Antibody Fv variants against signal transduction protein TRAP

The target, signal transduction protein TRAP from Salinicoccus: MILIDKDQNYRVIIKENFASIRTNTETKYYTIIENRGDIENSGYCVLNNVYVNEGMEGPFEARFLSRQSNLDTVDGYKALRVMKSESDAYYVILSLWEEEEDFHNWQNSTQYQSTHKKRGTQSGLDRDVVDRAQSFNFRFSLGGE

The starting Fv, with heavy (HC) and light (LC) chains each numbered sequentially: VH: QVQLQESGPGLVKPSETLSLTCTVSGFSITGNLWHWVRQAPGKGLEWLGVITSHGASHYNTPFTSRLTISVDTSKNQFSLKLSSVTAADTAVYYCARFSDTDPDHWGQGTLVTVSS VL: EIVLTQSPDFQSVTPKEKVTITCRASQSVDKYLHWYQQKPDQSPKLLIKHASTLESGIPSRFSGSGSGTDFTLTINSLEAEDAATYYCQQTYDLDLTFGQGTKLEIK

Predicted starting complex, target first:
Amino acid sequence: MILIDKDQNYRVIIKENFASIRTNTETKYYTIIENRGDIENSGYCVLNNVYVNEGMEGPFEARFLSRQSNLDTVDGYKALRVMKSESDAYYVILSLWEEEEDFHNWQNSTQYQSTHKKRGTQSGLDRDVVDRAQSFNFRFSLGGE
Amino acid sequence: QVQLQESGPGLVKPSETLSLTCTVSGFSITGNLWHWVRQAPGKGLEWLGVITSHGASHYNTPFTSRLTISVDTSKNQFSLKLSSVTAADTAVYYCARFSDTDPDHWGQGTLVTVSS
Amino acid sequence: EIVLTQSPDFQSVTPKEKVTITCRASQSVDKYLHWYQQKPDQSPKLLIKHASTLESGIPSRFSGSGSGTDFTLTINSLEAEDAATYYCQQTYDLDLTFGQGTKLEIK
């Protein structure tokens, strides 16, 4: 399956549990460790690049599983892939959405919950596990062929 | 100094399984992608497949039913098994490491002949 | 599958002359096209990465150009040691492919 950015800045190739993400400057390779939903080249793609601190891979993966369950009920959610980098400390959480607005609605809801709930009691992604300063995301609309 | 070295039987009978091992020295197998490529006598290069150090693999389409690539990080090795071989599988088999940023590394190649 | 077609399949060339080998992809591979040299009984050796980047230690008489579907390897002033088979390779897709090869011989 191939996910192609409408603006041609990103290309994601997924073959079973092996994946690549190509940008204008590099190609990086990933092992898919969790998946939900069917991938198709339509809608809105979010690549959340999470830098996981050395030794925290287990805690990160365990806490991610509970978040994956929450996404299954979100309006406009289509698919999820959790991908472990082969070359560095990054994980990429790929999510597919029917429309850009569906992702923003979910993100605003998640941010609202995080603002009103104490850290460490409800999140597995605290600063001991994830380096937020080195974490970033890419977002793009998928183009037809 | 990085070296890749193929090892395994040079002669395999038809219908049996071809089995090769690539030993990596001077470099850790972890954090890299490892490839198998073959070349039939007098023919061009044919990519067979790739494996990650975490065991994720991808095979060239004609080989998906017969090919298994595996990795053993404790021995710094990765391996190829090709089942149900025929004379068409006679080739020099190379293990290789390709990289966008680092130099390529290739084994010296080992000839495997499929014959009765 | 991305098919790479090289031209010519074979060429006999005079030393000191310019040699041009082409590689055409069945679909765009952007700049993810590489050139290898293989001498008899040797492993392939990378010459050019990403269409035009000369690998360290490769003589400057070798150059590469192109993007998308049409690529060229050029040897300016051929030397006897350049007698070999040349392959293009694409890494644009996860299914890697090689061209069929171009054999160069010295007259």

All structures and effects on binding described here were computed predictions, not measurements.

Step 1. LC D93I and LC L94N were made together. LC D93 had formed a salt bridge with target K15, and LC L94 had rested against target I13, K15, F18 and Y29. The modelled interface deteriorated sharply, with no reliable pose, and the starting design remained the template. Losing the charge pair, the hydrophobic contact or both could have been responsible.

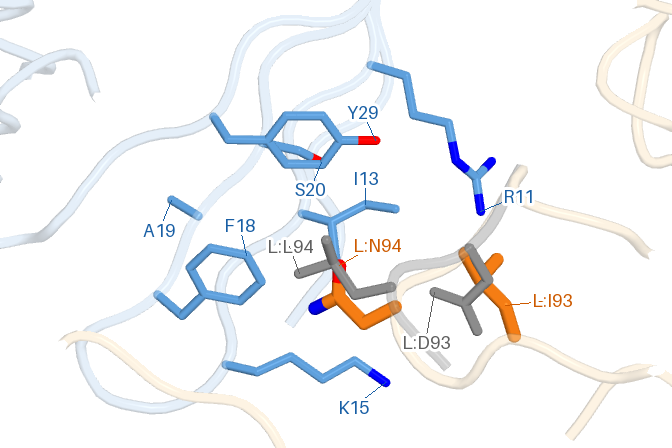
LC D93I and L94N laid onto the template's pose near target R11, I13, K15, F18 and Y29, with old side chains gray, new ones orange and target residues blue. Throughout, dashed lines are the polar contacts of just the one model drawn; the discussion ignores those that don't recur across predictions.

Step 2. HC A56G removed a methyl group that had touched target N17 and T31. The modelled interface improved, and this variant became the template. The glycine only grazed target N17, F18 and T31, but the backbones of HC G31, N32 and S53 gained hydrogen bonds to target E86. A smaller, more flexible residue may have let the loops settle closer.

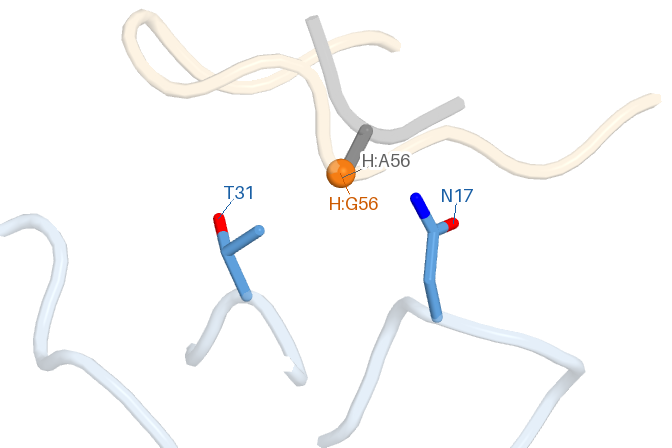
HC A56G beside target N17 and T31.

Step 3. LC Y32E put an acid in place of a ring that had lain against target R22. The modelled interface deteriorated, so the template was kept. The glutamate hardly reached R22, and although LC D30 gained a salt bridge to that arginine, LC T91 and Y92 lost their backbone hydrogen bonds to it. The ring had probably helped position R22.

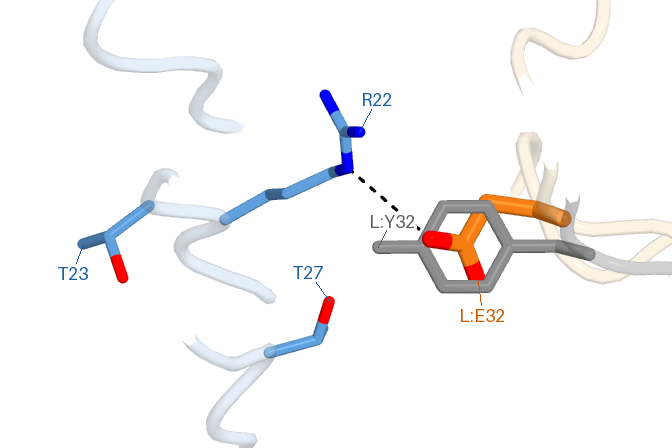
LC Y32E with target R22, T23 and T27.

Step 4. HC V50D replaced a valine in contact with target F18. A large deterioration of the modelled interface ruled it out. The antibody could not be placed with confidence, plausibly because burying a charge against phenylalanine costs hydration and offers no compensating partner.

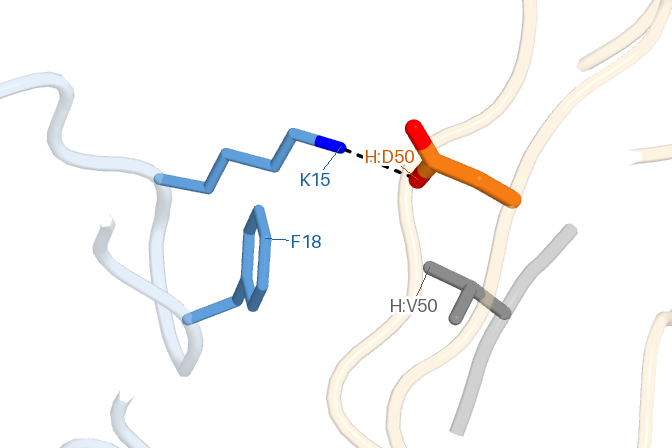
HC V50D near target K15 and F18.

Step 5. LC D93G removed the side chain that had paired with target K15. The modelled interface deteriorated severely, and the aspartate stayed. No dependable pose emerged; the lost charge, a loosened loop or both may have contributed.

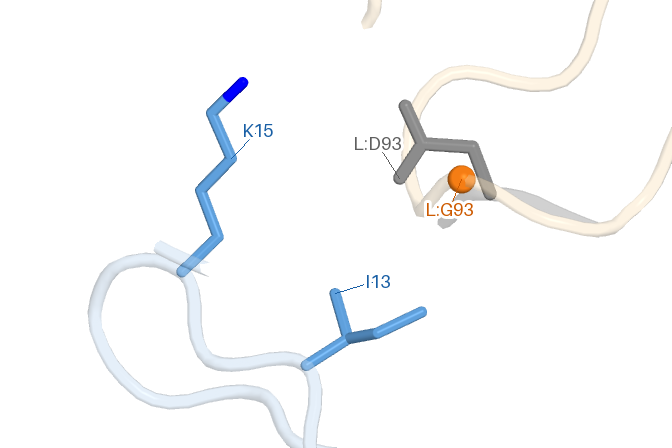
LC D93G beside target I13 and K15.

Step 6. HC L33H exchanged a leucine nestled against target F18 and Y29 for histidine. The mutation was dropped after the modelled interface deteriorated greatly. Its contacts could not be assigned, but a rigid, polar ring probably suited this aromatic patch less than an aliphatic group did.

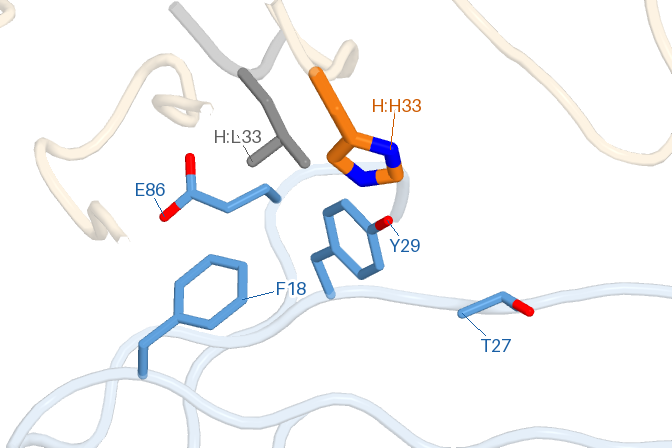
HC L33H with target F18, T27, Y29 and E86.

Step 7. LC L94I shifted the branch point of a side chain touching target I13, K15, F18, A19 and Y29. The modelled interface deteriorated steeply, and leucine was retained. There was no trustworthy pose to inspect. Since the two residues share size and hydrophobicity, shape seemed to matter here.

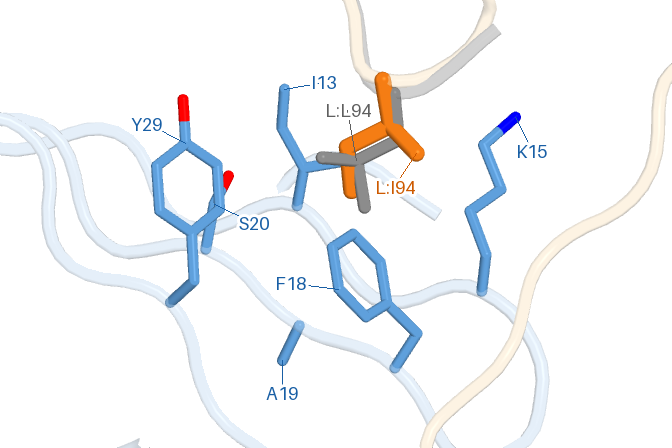
LC L94I among target I13, K15, F18, A19, S20 and Y29.

Step 8. HC S57T was combined with LC D93K. The serine's backbone had hydrogen bonded to target N17, while the aspartate had paired with target K15. Together they made the modelled interface deteriorate heavily, and neither was kept. The pose was uncertain. Repulsion between lysines was plausible, and step 5 had shown LC D93 to be sensitive, but the threonine's share remained unknown.

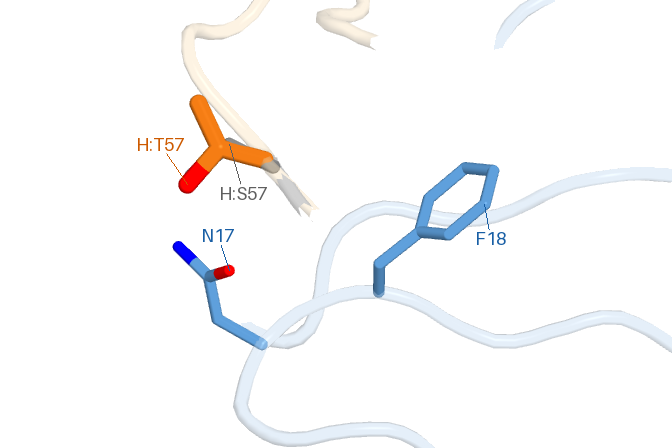
HC S57T laid onto the template's pose near target N17 and F18.

Step 9. HC T52I replaced a threonine that had touched target F18 and E86 and hydrogen bonded to target T31. The modelled interface improved greatly, giving a new template. Isoleucine fitted against target F18, Y30, T31 and E86. Elsewhere, HC H58 gained a hydrogen bond to target E16 and HC D100 a salt bridge to target R22, while HC N32 lost its bond to E86. Broader nonpolar packing apparently outweighed the lost hydroxyl.

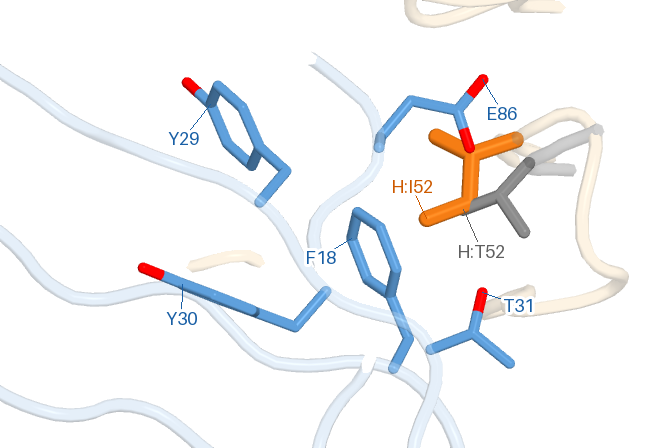
HC T52I among target F18, Y29, Y30, T31 and E86.

Step 10. HC S53G altered a serine that had hydrogen bonded to target E86 through both backbone and side chain. A severe deterioration of the modelled interface left the template unchanged. Glycine made no consistent contact, and bonds from HC G55 to target N17 and HC H58 to target E16 disappeared. HC G31 and N32 gained backbone bonds to E86, but these seemingly could not replace the serine as an anchor.

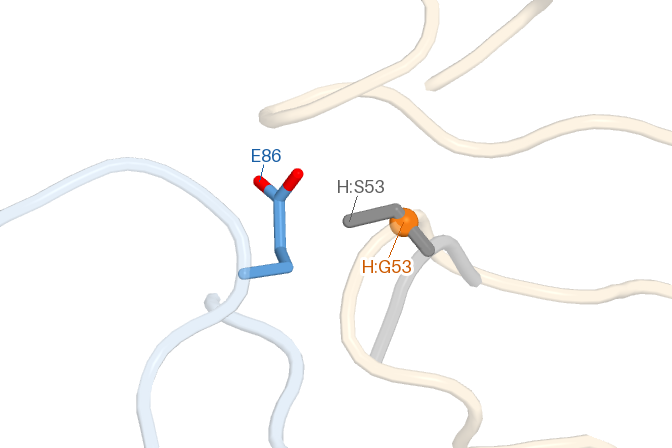
HC S53G beside target E86.

Step 11. HC L33V was paired with LC T91D. The leucine had contacted target F18 and Y29, and the threonine's backbone had hydrogen bonded to target R22. The modelled interface improved, and both mutations entered the template. Valine kept only the Y29 contact, while aspartate preserved the backbone bond and added a salt bridge to R22. HC D100 lost its own bridge to R22, and LC D30 gained one to target R11. The new charge pairs may have helped, though neither mutation was tested alone.

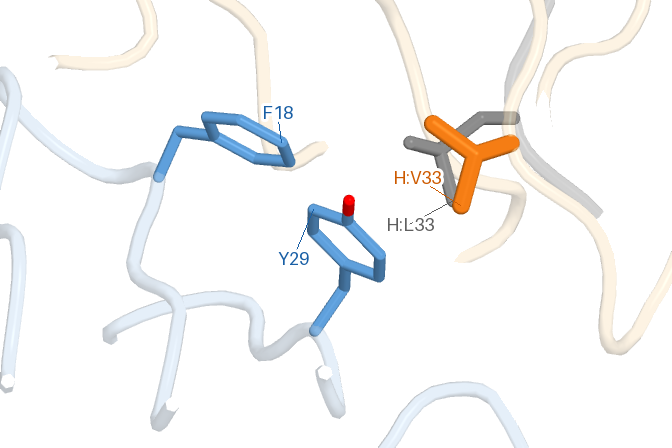
HC L33V with target F18 and Y29.

Step 12. HC H54K replaced a histidine that had lain against target T31, K84 and E86, with a backbone hydrogen bond to E86. The modelled interface deteriorated, so histidine stayed. Lysine formed a salt bridge with E86 and hydrogen bonds to the backbone of target S85 and E86, but no longer touched T31. These mostly favorable contacts did not readily explain the result.

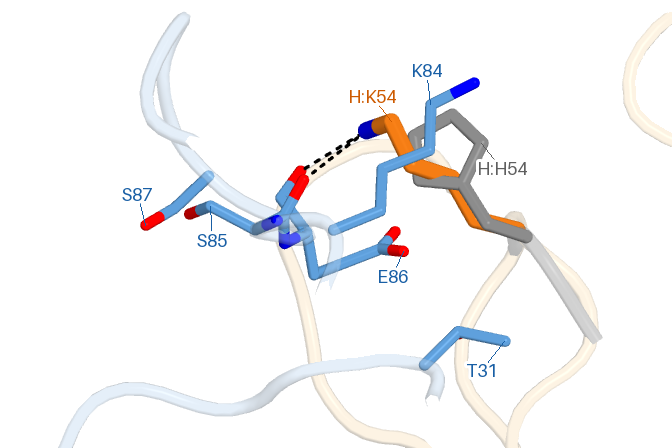
HC H54K near target T31, K84, S85, E86 and S87.

Step 13. HC G55Q and LC D95Y were introduced together. The glycine's backbone had hydrogen bonded to target N17, and the aspartate had formed a salt bridge with target K15. Both were discarded when the modelled interface deteriorated sharply. No credible pose resulted. Added bulk might have disturbed either loop, and the two effects could not be separated.

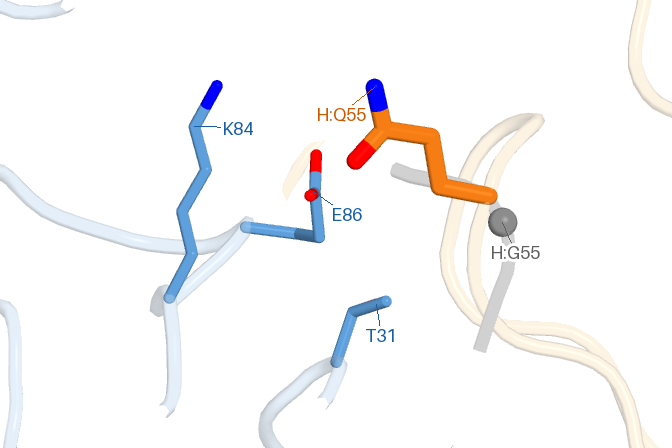
HC G55Q with target T31, K84 and E86.

Step 14. LC Y32I swapped the ring beside target R22 for a branched aliphatic group. The deterioration in the modelled interface was large, and tyrosine was kept. Isoleucine still touched R22, but the salt bridge from LC D91 to that arginine vanished, as did hydrogen bonds from LC K31 to target N24 and HC H54 to target E86. With step 3, this suggested that tyrosine's flat ring oriented R22 in a way that neither charge nor hydrophobicity alone reproduced.

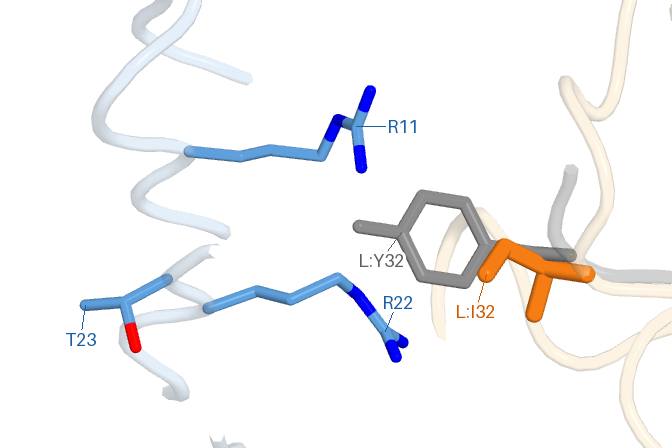
LC Y32I near target R11, R22 and T23.

Step 15. LC D95T neutralized an aspartate that had paired with target K15. The modelled interface was essentially unchanged, and the template stood. Threonine only brushed K15, but LC D93 took up a salt bridge with it, probably compensating for the loss.

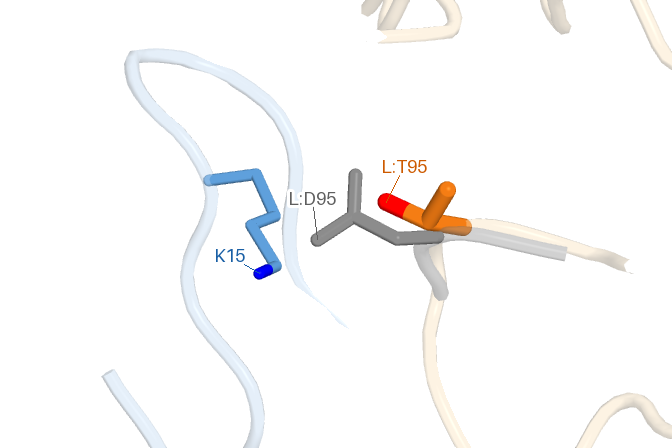
LC D95T beside target K15.

The best design came from step 11 and carried HC L33V, HC T52I, HC A56G and LC T91D. Its modelled interface was confidently placed and greatly improved over the start.

Its sequence: VH: QVQLQESGPGLVKPSETLSLTCTVSGFSITGNVWHWVRQAPGKGLEWLGVIISHGGSHYNTPFTSRLTISVDTSKNQFSLKLSSVTAADTAVYYCARFSDTDPDHWGQGTLVTVSS VL: EIVLTQSPDFQSVTPKEKVTITCRASQSVDKYLHWYQQKPDQSPKLLIKHASTLESGIPSRFSGSGSGTDFTLTINSLEAEDAATYYCQQDYDLDLTFGQGTKLEIK

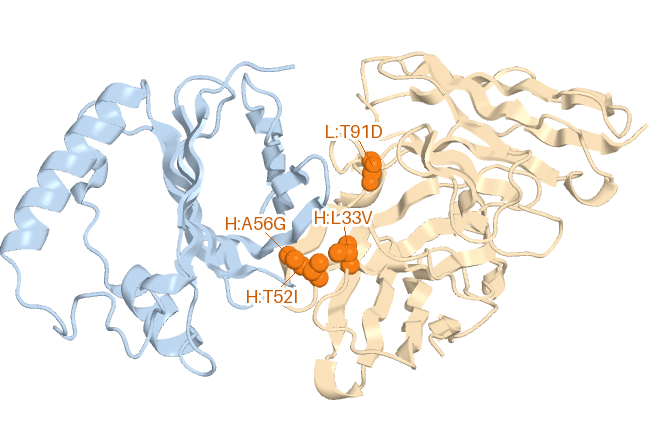
The whole final complex, with the target pale blue, the antibody pale orange and side chains that differ from the start as orange spheres.

Against the hydrophobic patch formed by target I13, F18 and Y29, the predictions favored aliphatic side chains of particular shapes: isoleucine at HC 52, valine at HC 50, valine or leucine at HC 33, and leucine at LC 94. Along target N17, T31 and E86, they favored a close-fitting, hydrogen-bonding loop, with serine at HC 53, histidine at HC 54 and glycine at HC 56.

Around target R22, the preferred arrangement was tyrosine at LC 32 with aspartate at LC 91, the latter tested only alongside HC L33V. Near target K15, the predictions favored keeping aspartate at LC 93, even though LC D95 held the salt bridge in the final model and tolerated threonine. They argued against putting polar or charged groups on the hydrophobic patch, changing the branching at LC 94, replacing the LC 32 ring, or removing the side chain at HC 53 or LC 93.